# Changing a nanobody against a Vibrio DUF1488 protein

The target is a DUF1488 domain-containing protein from an unclassified Vibrio, and the sequence used may be just one domain of it.

Target sequence: MNQAILFADIQDWNDELNIVEFYAQNAGTLIECSISKQKLAAISGVREINSSNAVNIFLQYRFDIEEIAEDMIEDEQFNHLDQIQIR

The site spans several strands and their neighbouring loops. It includes the acidic Asp12, Glu16, Glu21 and Glu32, along with Ala8, Ile10, Tyr23 and Leu30, which offer nonpolar surface.

Starting nanobody: EVQLVESGGGLVQPGGSLRLSCAASDYISDKTFMGWYRQAPGKGREFVAAITAKGQSIYADSVKGRFTISRDNSKNTVYLQMNSLRAEDTAVYYCAARNPSRRGGRYWGQGTQVTVSS

Computed backbone of the complex, before any changes:
Amino acid sequence: MNQAILFADIQDWNDELNIVEFYAQNAGTLIECSISKQKLAAISGVREINSSNAVNIFLQYRFDIEEIAEDMIEDEQFNHLDQIQIR
Amino acid sequence: EVQLVESGGGLVQPGGSLRLSCAASDYISDKTFMGWYRQAPGKGREFVAAITAKGQSIYADSVKGRFTISRDNSKNTVYLQMNSLRAEDTAVYYCAARNPSRRGGRYWGQGTQVTVSS
Repeated sequence: MNQAILFADIQDWNDELNIVEFYAQNAGTLIECSISKQKLAAISGVREINSSNAVNIFLQYRFDIEEIAEDMIEDEQFNHLDQIQIR
Repeated sequence: EVQLVESGGGLVQPGGSLRLSCAASDYISDKTFMGWYRQAPGKGREFVAAITAKGQSIYADSVKGRFTISRDNSKNTVYLQMNSLRAEDTAVYYCAARNPSRRGGRYWGQGTQVTVSS
């Protein structure tokens, strides 16, 4: 009844995978989430996403990105590693 | 191949404290997500606490304010300081880590028993 999807205030750029990593908690479970460089570029309209700007751009669109992740969690769109990957 | 070894479990009275340690046998990237899960008898494994490579901590609501996770990257070791222990904290505590260089699953330790009883 009081179960909400809660996002941690942590965003990390992963240079090896070109993703922004972020985290959600739901019903006693920690959910690892990510958004690809390509999808972040598409949402923001920024052509060049890199280590110097990725987290700032994520934060500008944080509400939209977290809403996508919430929808995917509710639709059970986990990959085989129980992760939410926005691509 | 990485092995995770937990230590510091035991029997403690309610209100007491324990400190768990989790040492990795081989190097784990400083970008590795590490954490603690626990499993009580008859229940599924549940999240307790995690720490990011940059030292940011995430806690389950049930332990927030009582448990503290920390990491010593130079020693490949994660700690869980457990204060104000309650009977419902009784469980086997497992250390977990994810290897970011391979998109494989988490590495798990063998677990250490924590029992909170009078």

Residues are numbered sequentially along each chain, with no antibody scheme. All structures and binding changes here are computational predictions, not observations. Each variant is made from, and compared with, the best design so far, called the incumbent.

## The CDR3 loop

What follows from changing the binder's Arg106 to Asn? Predicted affinity is lower, and the starting design stays. Arg106 forms a salt bridge with the target's Glu32, which a shorter, neutral amide cannot reproduce. That loss is a plausible cause, though the variant has no reliable docked position to inspect.

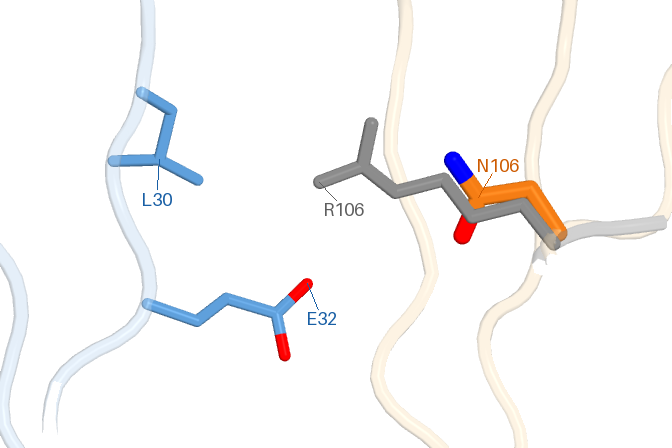
Arg106 to Asn near Leu30 and Glu32, with the old side chain gray, the new one orange and target residues blue. The close-ups each come from a single predicted structure, whose polar contacts are dashed; the text counts only contacts that most of the models share.

How does the binder fare with Asn99 to Ser and Pro100 to Phe together? It is a better predicted binder and becomes the incumbent. Neither original residue touches the target consistently, nor does Ser99, but Phe100 rests against the target's Ile19, Glu21, Tyr23, Glu32 and Gln83. The added packing may help, as might releasing proline's backbone constraint, but the two changes cannot be credited separately.

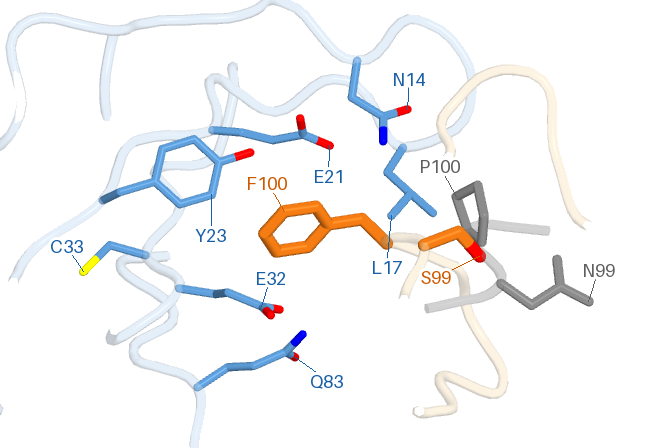
Asn99 to Ser and Pro100 to Phe, with target residues including Glu21, Tyr23, Glu32 and Gln83.

What does Ser101 to Arg do? Computed binding goes down, so Ser101 stays. The serine only grazes the target's Glu16 and Leu17, whereas arginine lies against Glu16 and forms a salt bridge with it. Meanwhile, the binder's Phe100 loses contact with the target's Tyr23, suggesting that the new pairing comes at the price of disturbing the loop.

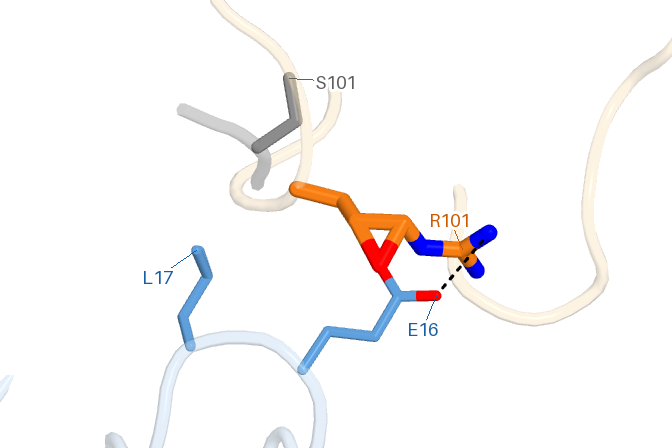
Ser101 to Arg beside the target's Glu16 and Leu17.

And Phe100 to Arg? Predicted affinity is higher, making this the incumbent. The ring's broad packing gives way to a salt bridge with the target's Glu21, and the binder's Lys54 leaves the target's Asp12. With glutamates on either hand, this position seems to gain more from a positive charge than from aromatic surface.

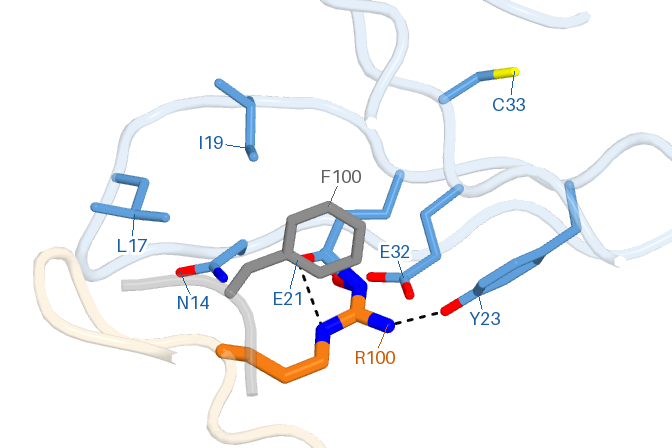
Phe100 to Arg among target residues including Glu21, Tyr23 and Glu32.

Where does Arg100 to His leave the design? It is a poorer predicted binder, and arginine is kept. Histidine touches and hydrogen-bonds to the target's Glu21, but the salt bridge is gone. Being shorter and mostly neutral, it is probably a weaker partner for the carboxylate.

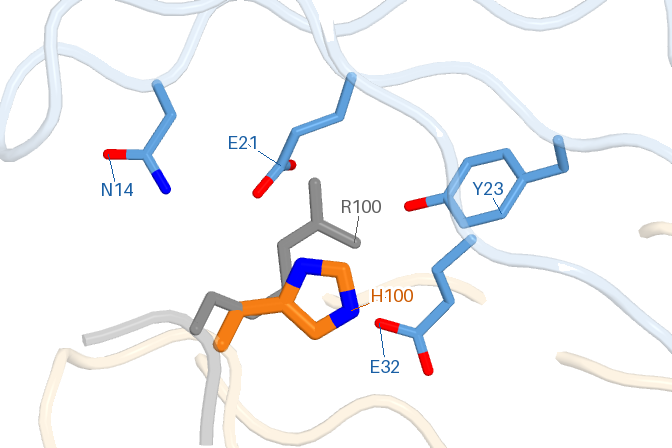
Arg100 to His near the target's Asn14, Glu21, Tyr23 and Glu32.

## CDR2 and CDR3 along the target's strands

What is the effect of Ile58 to Tyr in CDR2? Computed binding goes down sharply, and the change is dropped. Isoleucine nestles against the target's Ala8, Ile10, Tyr23 and Leu30, a largely nonpolar patch. The tyrosine variant has no dependable binding geometry; its long, rigid ring may fit that space badly.

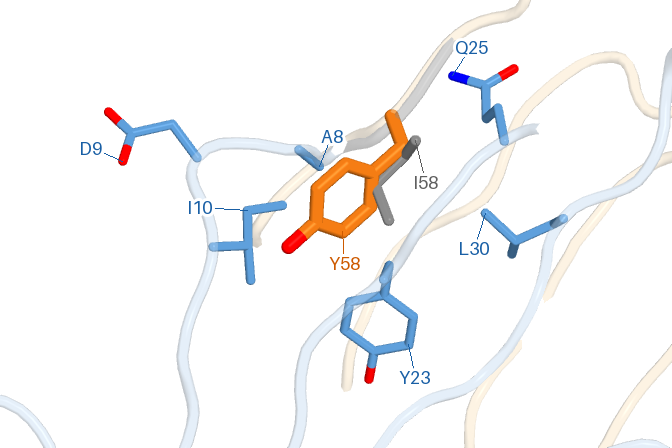
Ile58 to Tyr, laid onto the earlier design's pose, with target residues including Ala8, Ile10, Tyr23 and Leu30.

How about Ile58 to Val? Predicted affinity is lower, so isoleucine remains. Valine keeps the target's Ala8 and Ile10 but no longer reaches Tyr23 or Leu30, although the binder's Lys54 returns to Asp12. One carbon fewer appears to leave the patch underfilled.

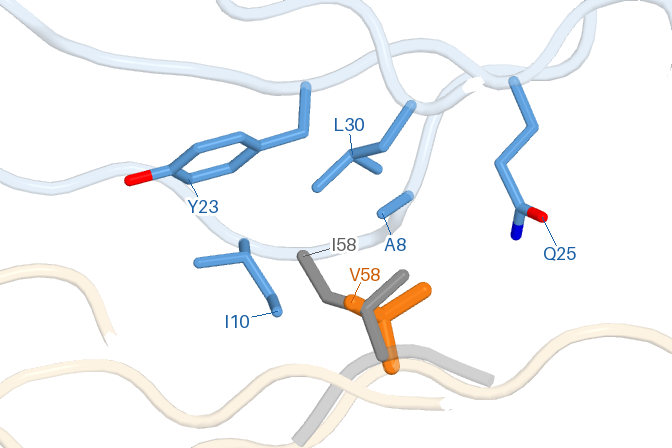
Ile58 to Val beside the target's Ala8, Ile10, Tyr23, Gln25 and Leu30.

What comes of pairing Thr52 to Ile in CDR2 with Arg98 to Ser in CDR3? Computed binding is about unchanged, and the incumbent stands. Thr52 only brushes the target's Asp12 and Tyr23, while isoleucine packs against Ile10 and Tyr23. Ser98 replaces arginine's packing and salt bridge at the target's Glu32 with a hydrogen bond. The binder's Lys54 also gains contact with Asp12, and Arg100 a salt bridge to it. The two changes may offset each other, or both may matter little.

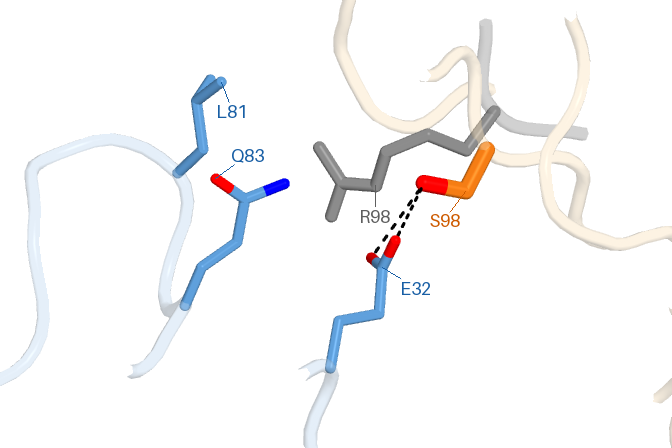
Arg98 to Ser near the target's Glu32, Leu81 and Gln83.

What happens with Ile58 to Phe? The variant is a far poorer predicted binder and is set aside. No trustworthy complex emerges to replace isoleucine's fit against the nonpolar patch. Since phenylalanine lacks tyrosine's hydroxyl, the shared aromatic bulk is the likelier difficulty.

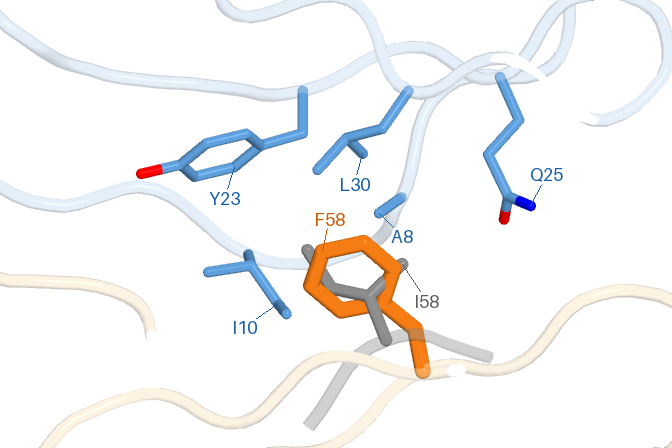
Ile58 to Phe with the target's Ala8, Ile10, Tyr23, Gln25 and Leu30.

In CDR3, what does Ser101 to Tyr bring? Predicted affinity is lower, and serine is retained. Tyrosine turns a glancing contact with the target's Glu16 and Leu17 into packing against Glu16. The contacts alone do not explain the decline.

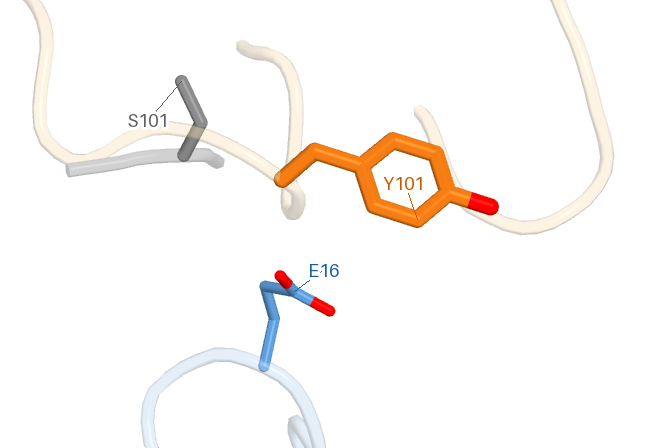
Ser101 to Tyr beside the target's Glu16.

How does Ile58 to Arg compare? Computed binding falls steeply, leaving the incumbent in place. The variant's placement on the target is uncertain. A long, charged side chain where isoleucine meets the target's Ile10 and Leu30 would probably be costly to bury, however acidic the rest of the site is.

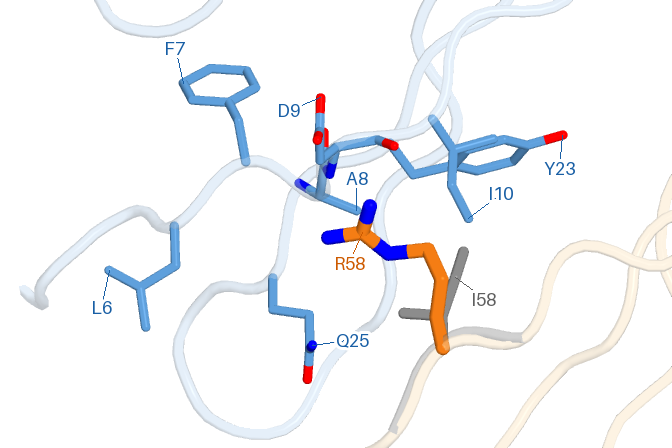
Ile58 to Arg, laid onto the earlier design's pose, with target residues including Ala8, Asp9, Ile10 and Tyr23.

What about Ala50 to Pro with Tyr59 to Phe, both in CDR2? Predicted affinity is much lower, and neither is kept. Ala50 lightly touches the target's Leu30, and the backbone of Tyr59 hydrogen-bonds to the target's Gln25; the variant has no well-defined docking. Phenylalanine could in principle keep a backbone bond, so distortion by proline is a reasonable suspicion, but neither change is tested alone.

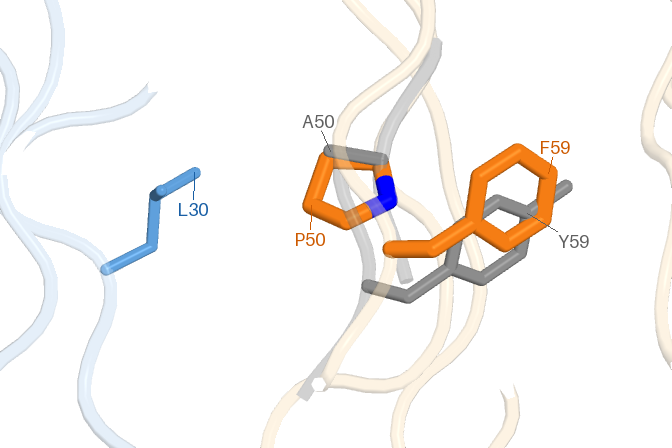
Ala50 to Pro and Tyr59 to Phe, with the target's Leu30.

What does Arg98 to Trp do in CDR3? It gives a poorer predicted binder and is not carried forward. Tryptophan packs against the target's Glu32 and hydrogen-bonds to it in place of the salt bridge, while the binder's Arg100 gains packing and a salt bridge there. Glu32 is thus still well partnered, and the contacts give no clear cause; the bulky ring may be awkward to accommodate.

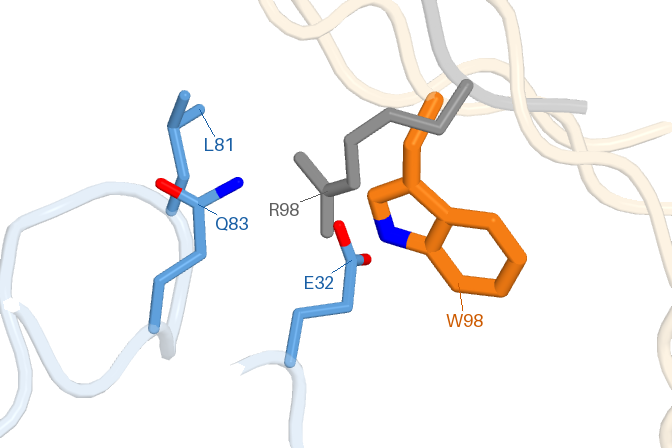
Arg98 to Trp near the target's Glu32, Leu81 and Gln83.

And Ile58 to Phe combined with Arg98 to Gln? Computed binding goes down, so the incumbent holds. This time Phe58 does find a place against the target's Ala8, Tyr23 and Leu30, but misses Ile10. Gln98 touches Glu32 without a salt bridge. The binder's Lys54 gains contact with the target's Asp12, and Arg100 a salt bridge to it, while framework Phe47 loses its packing on Gln25 and its backbone hydrogen bond with Gly28. The ring may fit only by shifting the interface, though the glutamine could contribute too.

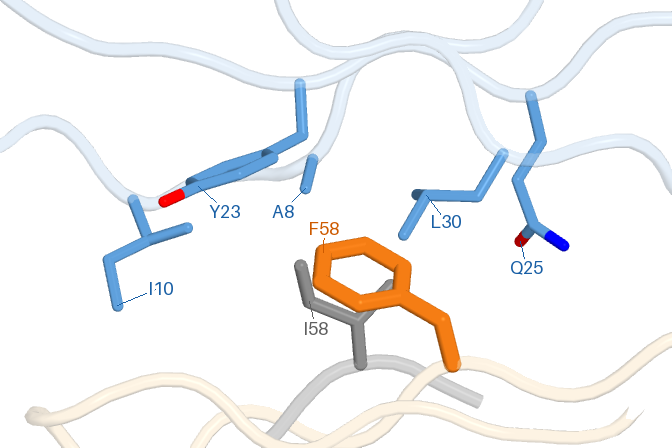
Ile58 to Phe in the paired variant, with the target's Ala8, Ile10, Tyr23, Gln25 and Leu30.

What results from Gln56 to Thr in CDR2? This is a much poorer predicted binder, and glutamine stays. Gln56 lies against the target's Ile10, and with threonine no convincing bound arrangement is found. The shorter, branched side chain might lose that contact or alter the loop, but one contact hardly explains so large an effect.

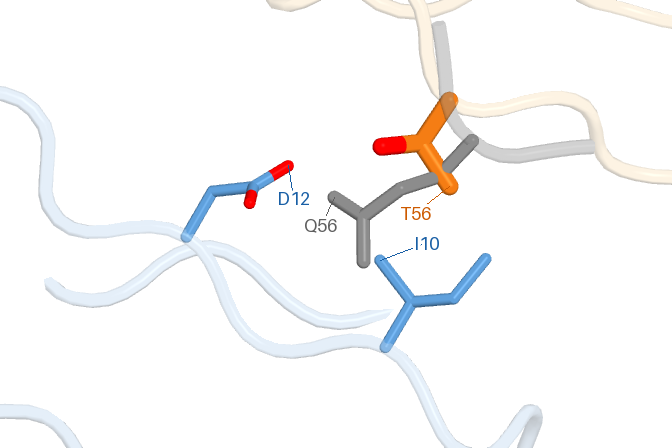
Gln56 to Thr beside the target's Ile10 and Asp12.

What about Ser101 to Met in CDR3? Predicted affinity is lower, and the change is discarded. Methionine makes no consistent target contact, giving up even serine's light touch on Glu16 and Leu17. With arginine, tyrosine and methionine all behind serine, the loop seems to prefer a small residue here.

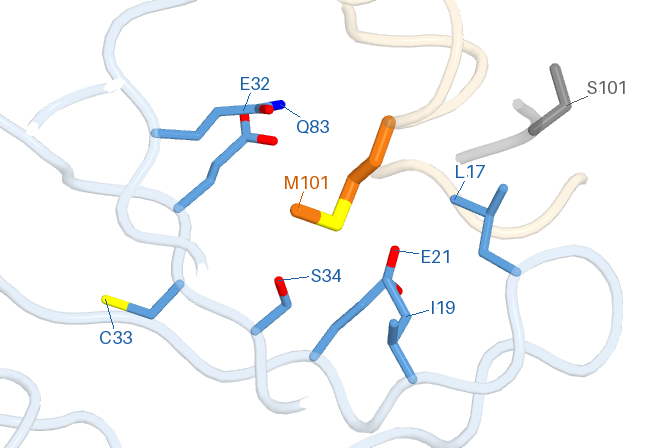
Ser101 to Met, with the old binder laid onto the new pose and target residues including Leu17, Ile19, Glu21 and Glu32.

How does Arg98 to Thr fare? Computed binding goes up, and the variant becomes the incumbent. Threonine gives up the salt bridge with the target's Glu32 but keeps the packing and forms a hydrogen bond. Tryptophan makes the same kinds of contact, so threonine's compact shape may be the difference. Its charge may be dispensable because the binder has other arginines nearby.

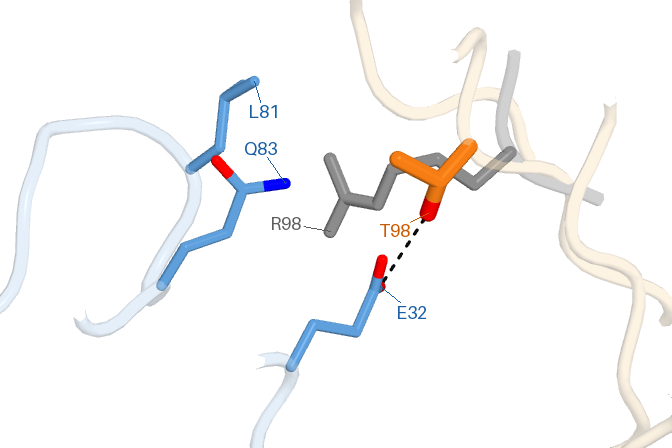
Arg98 to Thr near the target's Glu32, Leu81 and Gln83.

What follows from Ala53 to Arg in CDR2? Predicted affinity is higher, and the change is adopted. Alanine has no lasting target contact, whereas arginine hydrogen-bonds to the backbone of the target's Trp13, lies against Asn14 and forms a salt bridge with Glu21. Elsewhere, the binder's Lys31 gains a salt bridge with Glu16, and its Tyr37 a hydrogen bond to the backbone of Leu30. Arginine's length and charge appear to suit this polar, acidic surface.

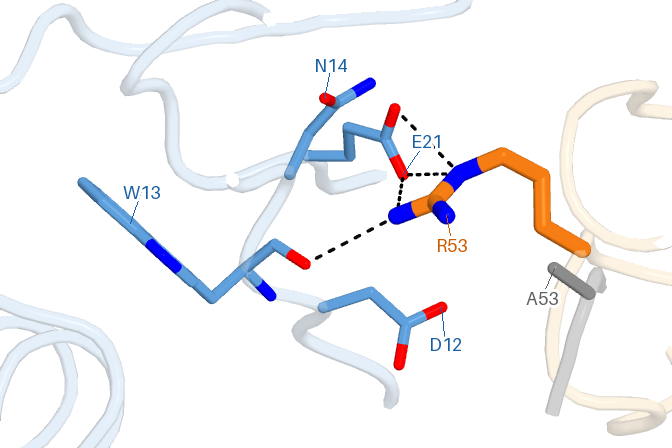
Ala53 to Arg with the target's Asp12, Trp13, Asn14 and Glu21.

What does Thr52 to Leu do next door? The variant is a poorer predicted binder, so threonine remains. By now Thr52 packs against the target's Ile10 and Tyr23, and leucine does the same. However, three binder residues lose contacts: Lys31 its salt bridge with Glu16, Phe33 its packing on Tyr23, and Arg53 its packing on Asn14. Leucine's shape may displace its neighbours; size alone is not established as the cause, since isoleucine is tolerated alongside Ser98.

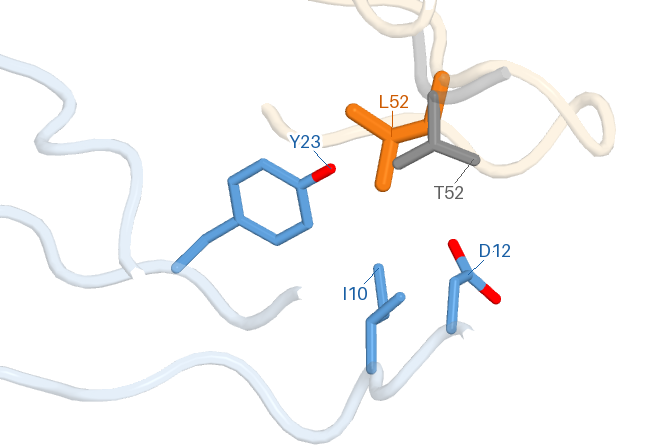
Thr52 to Leu beside the target's Ile10, Asp12 and Tyr23.

## The whole interface

The best design carries Ala53 to Arg, Arg98 to Thr, Asn99 to Ser and Pro100 to Arg. It is a far better predicted binder than the start, and its interface is modelled with confidence.

Its sequence: EVQLVESGGGLVQPGGSLRLSCAASDYISDKTFMGWYRQAPGKGREFVAAITRKGQSIYADSVKGRFTISRDNSKNTVYLQMNSLRAEDTAVYYCAATSRSRRGGRYWGQGTQVTVSS

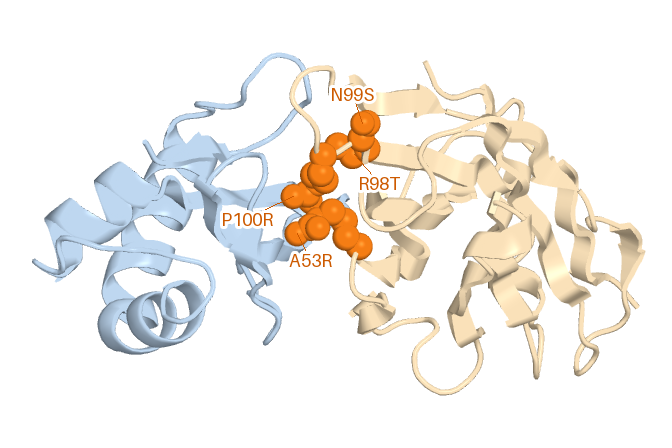
The whole final complex, with the target pale blue, the binder pale orange and side chains that differ from the start as orange spheres.

The predictions favor a closely fitted cover for the target's Ile10, Tyr23 and Leu30. Among binder residues, Ile58 suits this patch better than valine, an aromatic ring or arginine, with Phe33, Thr52 and Gln56 packing around it. Framework Tyr37 and Phe47, with the backbone of Tyr59, hold the target's stretch from Gln25 to Leu30.

At the acidic surface, the predictions favor well-placed positive charges. The binder's Arg53 pairs with the target's Glu21, Arg100 with Glu21 and Glu32, Arg106 with Glu32, and Lys31 with Glu16. A salt bridge is not favored everywhere, however: the compact, hydrogen-bonding threonine does best at binder position 98, and serine at 101.

The binder changes to avoid, on these predictions, are large side chains at 101, tryptophan at 98, leucine at 52, threonine at 56, histidine for Arg100, asparagine for Arg106, and the pairing of Pro50 with Phe59.